An arginine, long and positively charged, marks one end of the site on this target, the small subunit of an archaeal acetolactate synthase. Beyond it runs a helix bearing leucines and lysines, flanked by a β-strand. The binder is a helical miniprotein of 84 residues. Every structure and every effect on binding described here is a computer prediction, not a measurement.

Target sequence: MNKMSGNTVAFILSLTVEDKPGVMERISRIFARRSINIDSITVGRISPGVSRIILSFKTEPDEARFVSSLLRKMFLVKSVDRLDPDNSVTRELAIVKFKTPDREAKLQVLKVLDEMGARILYTELSYIIAELTGSPSRIDEVLSKLSSYAFEFARSGIAAINL

Starting binder: SMRGLVEEVREEARRRNGTVDDPLVYNGIALVLPAVDVDGLSEAQRRRVVEVLGEIPIEEYDKLSSASAVYRLAKRVFAAIDAD

Modelled complex:
Amino acid sequence: MNKMSGNTVAFILSLTVEDKPGVMERISRIFARRSINIDSITVGRISPGVSRIILSFKTEPDEARFVSSLLRKMFLVKSVDRLDPDNSVTRELAIVKFKTPDREAKLQVLKVLDEMGARILYTELSYIIAELTGSPSRIDEVLSKLSSYAFEFARSGIAAINL
Amino acid sequence: SMRGLVEEVREEARRRNGTVDDPLVYNGIALVLPAVDVDGLSEAQRRRVVEVLGEIPIEEYDKLSSASAVYRLAKRVFAAIDAD
């Protein structure tokens, strides 16, 4: 019996895959056919010819189990593990450009970035570029506090590993 | 010029700290001076900026990319520009 609405939960999957062309297309197709939007996807090489993919998405638990089983059956996928939010570490990196047309704006932006433990990558007369690292919610908090100054940013997506 | 100002700051830091020029000493100065309209500084303002930036301990240069270090240093530089 299919239970749909009202039971959507966040999932983070860690996949170990062979680093070959087409693996991302196949993964994306599984999610598209199930009408599940991928919130975050990151890929990083962990050894020669092998990559780790971290997928973040929201769906119903039965649907997540089904998608995980489909992913495990893929020839290029060596493993699929669901990360336990209570027993894992999650980080994201963001590069943010802040408009700072005068010294007051610069100091105000720098003060908040100081409180967040950011690093400054570039300064110019009219802008500052900073690197933020932390949980996705922490990065959201910084961007919210500096929303009137932030005019361009790129977020890496989630990196995560079990404890 | 910006390059000339950077060299003055490096010379002042060497004089105060007595150390060999290190690429990492440079890193922090590069993150504050571009926020300053260097061509708009009077000779007196330029001298005060050089003095402030020359006071930075070498270990602070190595750490200047942190927003905390950049914030503290920017406040000092802007105050030095406005000093009378």
């Amino acid at each position: 019996m299919n239970k749909m609405s009202g039971n959507t939960v966040a999932f983070i999957l860690s996949l170990t895959v062979e680093d070959k062309p087409g693996v991302m297309e196949r993964i994306s197709r599984i999610f598209a056919r199930r009408s599940i939007n991928i919130d975050s996807i990151t890929v990083g090489r962990i050894s020669p010819g092998v990559s780790r993919i971290i997928l973040s998405f929201k769906t119903e638990p039965d649907e997540a189990r089904f998608v995980s089983s489909l992913l495990r059956k893929m020839f290029l996928v060596k493993s699929v593990d669901r990360l336990d939010p209570d027993n894992s570490v999650t980080r994201e990196l963001a590069i943010v450009k802040f408009k700072t047309p005068d010294r007051e704006a610069k100091l105000q932006v720098l003060k908040v970035l100081d409180e967040m433990g950011a690093r400054i990558l570039y300064t110019e007369l009219s802008y500052i570029i900073a690197e933020l690292t932390g949980s996705p919610s922490r990065i959201d908090e910084v961007l919210s506090k500096l929303s009137s100054y932030a005019f361009e940013f790129a977020r890496s997506g989630i990196a995560a590993i079990n404890l | 010029s910006m390059r000339g100002l950077v060299e003055e700051v490096r010379e002042e830091a060497r004089r105060r700290n007595g150390t060999v020029d290190d690429p990492l000493v440079y890193n922090g100065i590069a993150l504050v001076l571009p926020a300053v309209d260097v061509d708009g500084l009077s000779e007196a303002q330029r001298r005060r900026v050089v003095e402030v930036l020359g006071e930075i301990p070498i270990e602070e240069y190595d750490k200047l990319s942190s927003a905390s270090a950049v914030y503290r240093l920017a406040k000092r530089v802007f105050a030095a520009i406005d000093a009378d």

Residues numbered 100 or above belong to the target, and lower numbers to the binder. The binder's second helix meets the target strand around Ile120 and Thr123, while its fifth helix follows the target helix from Asp114 to Arg103. Each variant is built on the best design so far and compared with it.

## Variant 1: Gly28Ala

Gly28Ala, in the binder's second helix, is predicted to be harmless. Neither glycine nor alanine holds a contact with the target, although nearby Leu31 loses its packing against the target's Ile120. Alanine generally suits a helix better, but no advantage shows here, and Gly28 stays.

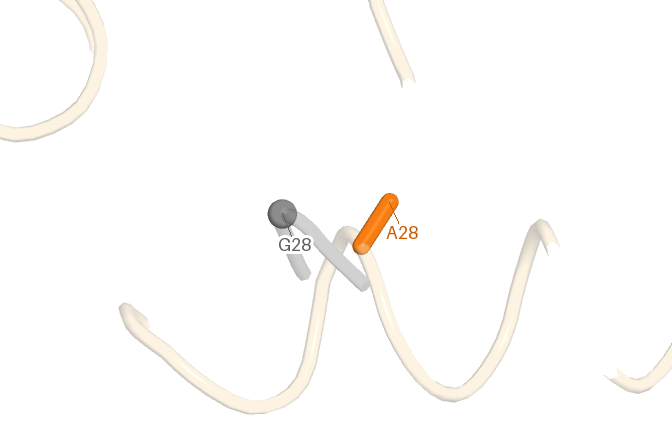
Gly28Ala, with no target residue near enough to draw; close-ups show the old side chain in gray, the new one in orange and target residues in blue. Throughout, dashed lines are the polar contacts of just the one model drawn; the description keeps to bonds found in a majority of the models.

## Variant 2: Leu31Glu/Ser66Ala

With Leu31Glu/Ser66Ala, predicted binding is reduced. Leu31 had rested against the target's Ile120 and made a backbone hydrogen bond to Thr123, while Ser66, in a loop, only grazed Ala118, Arg119 and Ile120. The variant cannot be placed reliably on the target. A carboxylate beside isoleucine is a plausible cause, but the two edits cannot be separated, and both are dropped.

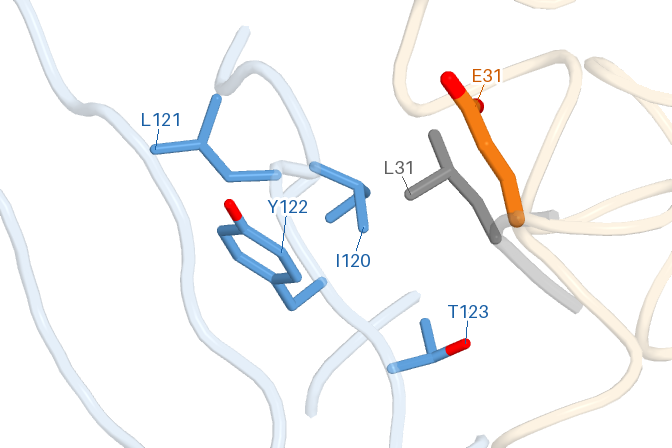
Leu31Glu beside the target strand from Ile120 to Thr123.

## Variant 3: Ala67Ile

Ala67Ile is predicted to be harmful. In the fifth helix, Ala67 nestles among the target's Leu113, Asp114, Ala118 and Ile120, with a hydrogen bond between its backbone and that of Ala118. Isoleucine leaves the binding mode uncertain, probably because a branched side chain cannot fit where the backbones come so close. Alanine remains.

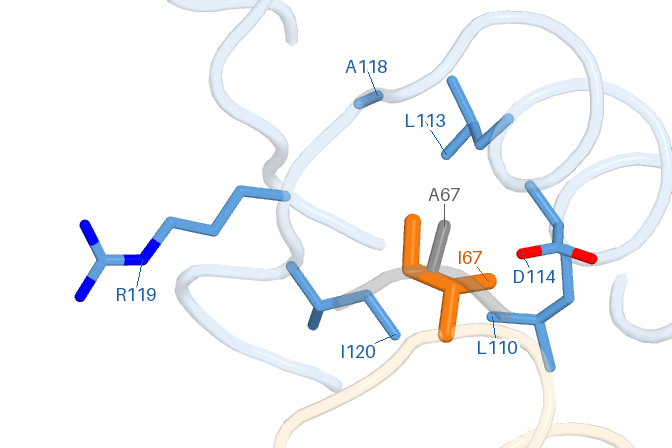
Ala67Ile amid the target's Leu113, Asp114, Ala118 and Ile120.

## Variant 4: Ala35Leu

Ala35Leu greatly improves predicted binding. From the second helix, alanine reached only the target's Lys106. Leucine keeps that contact and extends to Thr123 and Ile128, and neighbouring Pro34 now also touches Thr123. The longer side chain seems to fill vacant space between the target's helix and strands. This becomes the best design so far.

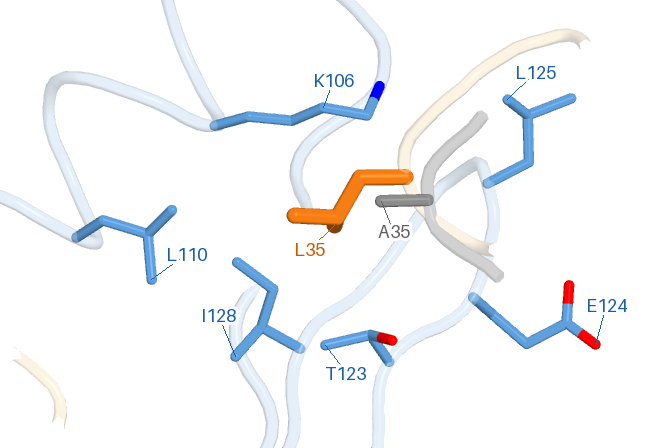
Ala35Leu with the target's Lys106, Thr123 and Ile128.

## Variant 5: Pro34Gly

Pro34Gly is predicted to be helpful. Glycine gives up proline's contact with the target's Thr123 but preserves the backbone hydrogen bond to Leu125. Since the contacts show no gain, the reason is a guess: removing the rigid ring may let this part of the second helix settle more comfortably against the target. Gly34 is carried forward.

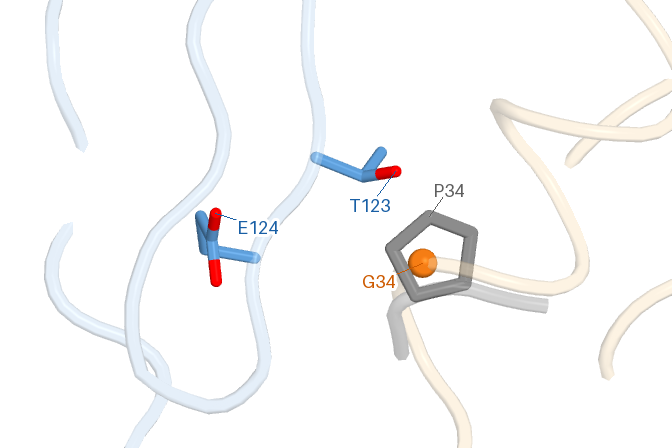
Pro34Gly next to the target's Thr123 and Glu124.

## Variant 6: Leu31Arg

Predicted binding is essentially unchanged by Leu31Arg. Leucine by now lies against both Ile120 and Tyr122 of the target. Arginine loses Tyr122, retains the Ile120 packing and the backbone bond to Thr123, and adds a hydrogen bond to the Ile120 backbone. Its long aliphatic stem can apparently stand in for leucine, making this an even trade. Leu31 is retained.

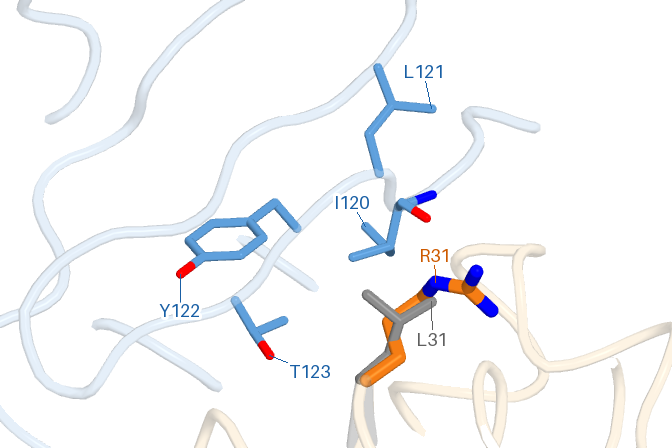
Leu31Arg alongside the target's Ile120, Tyr122 and Thr123.

## Variant 7: Met2Arg

Met2Arg, in the first helix, is predicted to be harmless. Methionine had no lasting contact with the target, whereas arginine forms a salt bridge with Glu124. Exposed ion pairs often yield little because water solvates both partners well, which may be the case here. The edit is not kept.

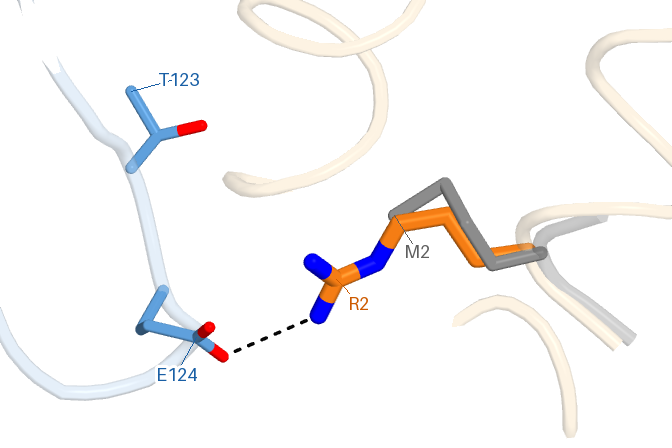
Met2Arg near the target's Thr123 and Glu124.

## Variant 8: Tyr71Phe

Tyr71Phe reduces predicted binding. In the best design so far, this fifth-helix tyrosine spans the target's Leu107, Leu110, Lys111 and Asp114. Phenylalanine keeps the leucines and the lysine but no longer reaches Asp114. The hydroxyl thus appears useful, perhaps by giving the ring a polar tip where the surface turns charged. Tyrosine stays.

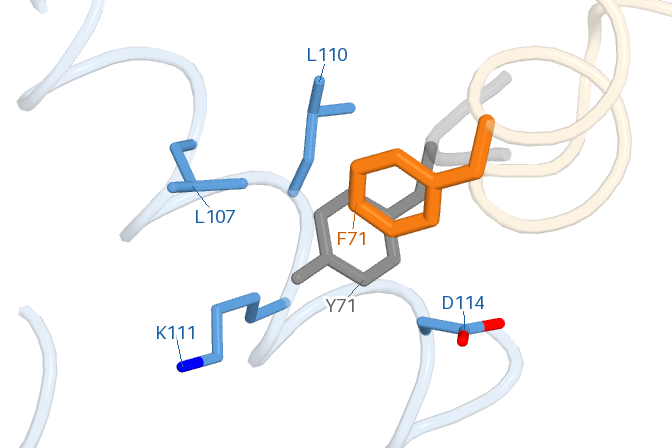
Tyr71Phe against the target's Leu107, Leu110, Lys111 and Asp114.

## Variant 9: Ser65Asn

Ser65Asn leaves predicted binding about the same. Either residue in this loop makes the backbone hydrogen bond to the target's Ile120, a bond that needs no particular side chain. Elsewhere the binder's Asp37 comes to touch Leu125, without evident benefit. Ser65 is left in place.

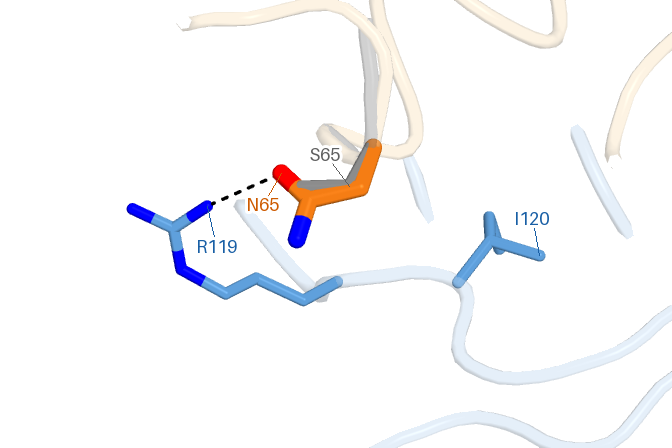
Ser65Asn beside the target's Arg119 and Ile120.

## Variant 10: Gly34Leu

Gly34Leu is predicted to be harmful. Leucine maintains the backbone bond to the target's Leu125 and touches Thr123, as proline did, while the binder's Ala67 loses contact with Asp114. Bulk here may nudge the binder out of its preferred seating, so glycine is kept.

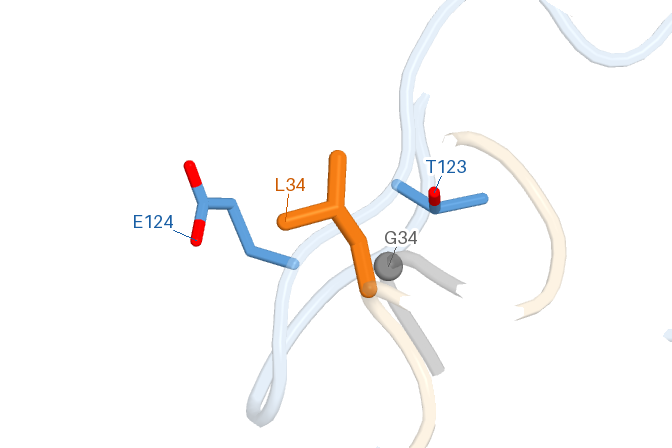
Gly34Leu by the target's Thr123 and Glu124.

## Variant 11: Phe78Leu

With Phe78Leu, predicted binding is sharply reduced. The phenylalanine, in the fifth helix, lies against the target's Arg103 and Leu107, and with leucine no dependable arrangement of the complex emerges. A broad, flat ring suits both an arginine and a leucine, and hydrophobicity alone seems unable to replace it. The edit is discarded.

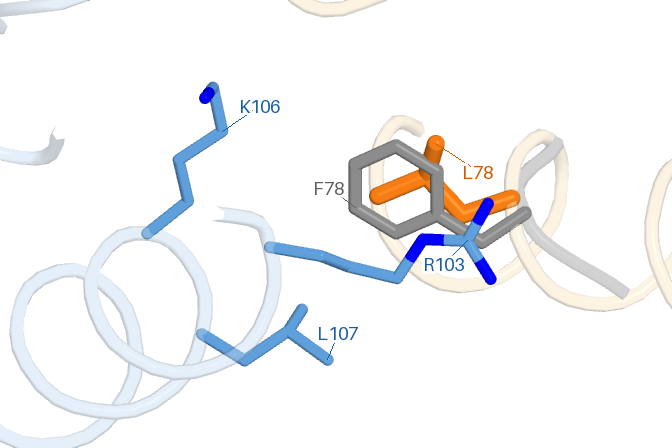
Phe78Leu, with the variant laid onto the earlier design's pose, near the target's Arg103, Lys106 and Leu107.

## Variant 12: Gly34Gln

Gly34Gln also reduces predicted binding. Glutamine touches the target's Thr123 and hydrogen bonds to it, with the backbone bond to Leu125 intact, so the contacts alone would suggest a gain. Yet proline, leucine and glutamine all meet Thr123 and all fare worse than glycine, which points to a lack of room. Gly34 remains.

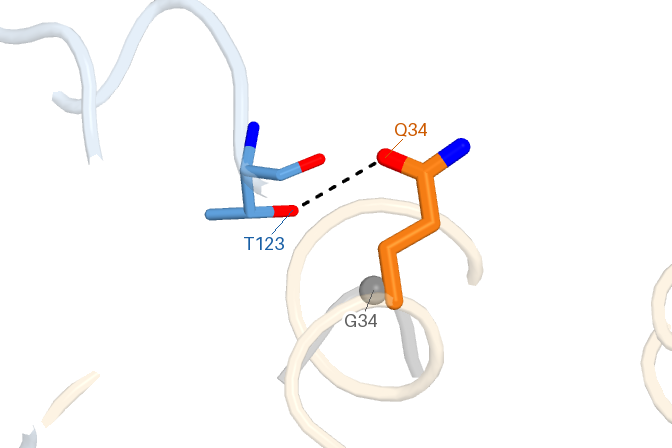
Gly34Gln with the target's Thr123.

## Variant 13: Phe78Asp

Phe78Asp is predicted to be very harmful. Aspartate could in principle pair with the target's Arg103, but it removes the ring that covered Arg103 and Leu107, and the binder's placement becomes uncertain. Together with the leucine result, this suggests a need for a large aromatic surface. Phe78 is kept.

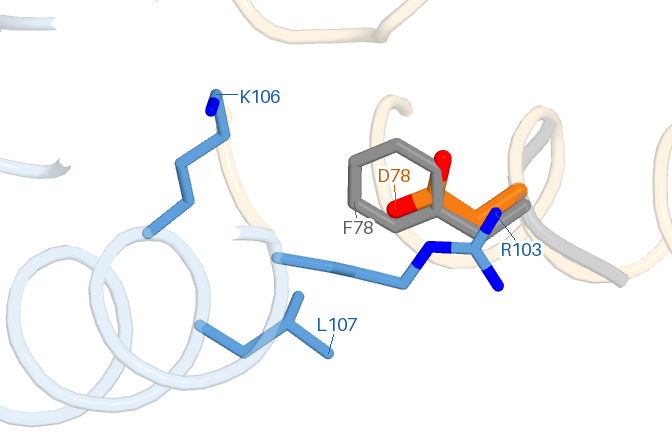
Phe78Asp, with the variant superposed on the earlier design's pose, near the target's Arg103, Lys106 and Leu107.

## Variant 14: Tyr71Leu

Predicted binding is greatly reduced by Tyr71Leu. Leucine touches the target's Leu110 and Asp114 but lets go of Leu107 and Lys111, and the binder shifts. Leu31 trades Tyr122 for packing with Thr123 and Ile128, Leu35 picks up Leu110, and the backbone bonds from Leu31 to Thr123 and Gly34 to Leu125 are lost. Since phenylalanine cost less, the ring probably does most to hold the binder in register. The design keeps Tyr71.

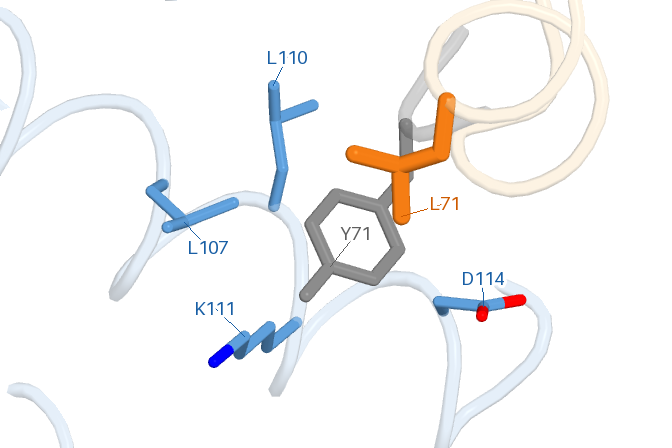
Tyr71Leu facing the target's Leu107, Leu110, Lys111 and Asp114.

## Variant 15: Ser66Asp/Ala74Leu

Ser66Asp/Ala74Leu improves predicted binding. Asp66 stays peripheral, just brushing the target's Ala118 and Arg119. In the fifth helix, Ala74 had scarcely reached Leu107 and Leu110, whereas Leu74 sits against Lys106 and Leu107. That added packing is an appealing explanation, but a negative charge near Arg119 could also contribute, and neither edit is tested alone. Both enter the best design so far.

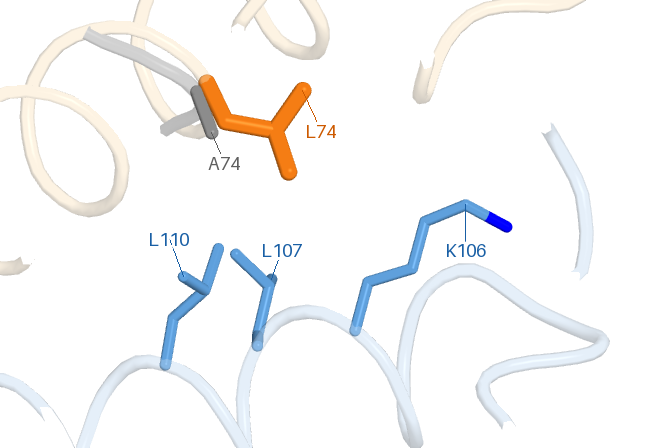
Ala74Leu with the target's Lys106, Leu107 and Leu110.

## Variant 16: Leu35Asn

Leu35Asn is predicted to be harmless. Asparagine loses the target's Ile128 but still contacts Lys106 and Thr123, and it adds a hydrogen bond to Lys106. The earlier gain over alanine may therefore owe more to size and reach than to hydrophobicity, although the binder has since acquired other edits. Leu35 stays.

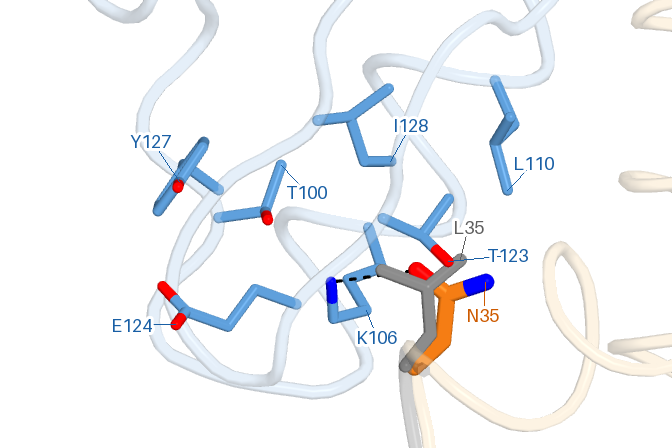
Leu35Asn among target residues including Lys106, Thr123 and Ile128.

## Variant 17: Asp82Ser

Asp82Ser is predicted to be strongly harmful. Aspartate, late in the fifth helix, forms a salt bridge with the target's Arg103, while serine holds no contact. The binder moves: its Asn27 meets Leu121 and Tyr122, Leu31 leaves Tyr122, and the backbone bonds to Thr123 and Leu125 break. This ion pair appears to anchor the whole arrangement, and Asp82 is retained.

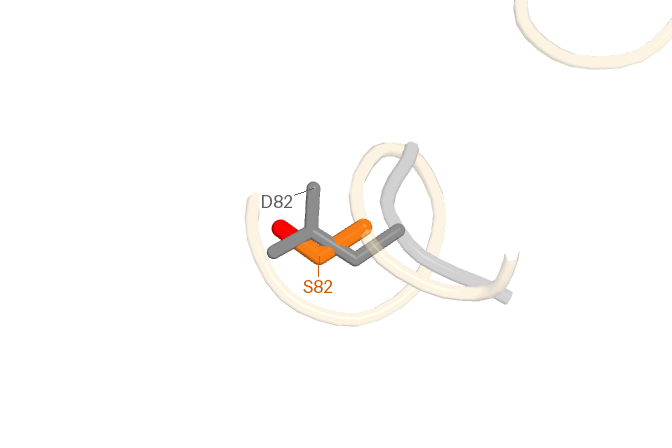
Asp82Ser, with the old binder laid onto the new pose and no target residue close enough to draw.

## What this target wants

The best design overall is variant 15, carrying Pro34Gly/Ala35Leu/Ser66Asp/Ala74Leu. Its predicted binding is greatly improved over the start, and its interface is modelled with confidence.

Final binder: SMRGLVEEVREEARRRNGTVDDPLVYNGIALVLGLVDVDGLSEAQRRRVVEVLGEIPIEEYDKLSDASAVYRLLKRVFAAIDAD

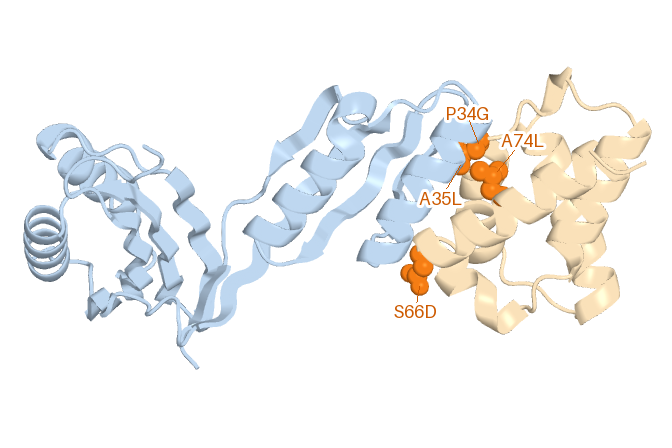
The final complex, with the target in pale blue, the binder in pale orange and side chains that differ from the start as orange spheres.

Along the target helix, the predictions favor tyrosine at binder position 71 across Leu107 to Asp114, phenylalanine at 78 against Arg103 and Leu107, and aspartate at 82 paired with Arg103. Val70, Leu74 and Lys75 complete this face, though their individual contributions are untested.

Along the strand and its adjoining loops, they favor backbone hydrogen bonds from binder positions 31, 34, 65 and 67 to the target's Thr123, Leu125, Ile120 and Ala118, respectively. Position 34 does best as glycine and 67 as a small alanine. Position 35 wants a medium-sized side chain reaching Lys106 and Thr123, either leucine or asparagine, while 31 accepts leucine or arginine beside Ile120.

The predictions argue against bulk at 34 or 67, replacing either aromatic residue, removing the charge at 82 and, less certainly, glutamate at 31. Extra polar contacts at the margins bring no predicted gain by themselves.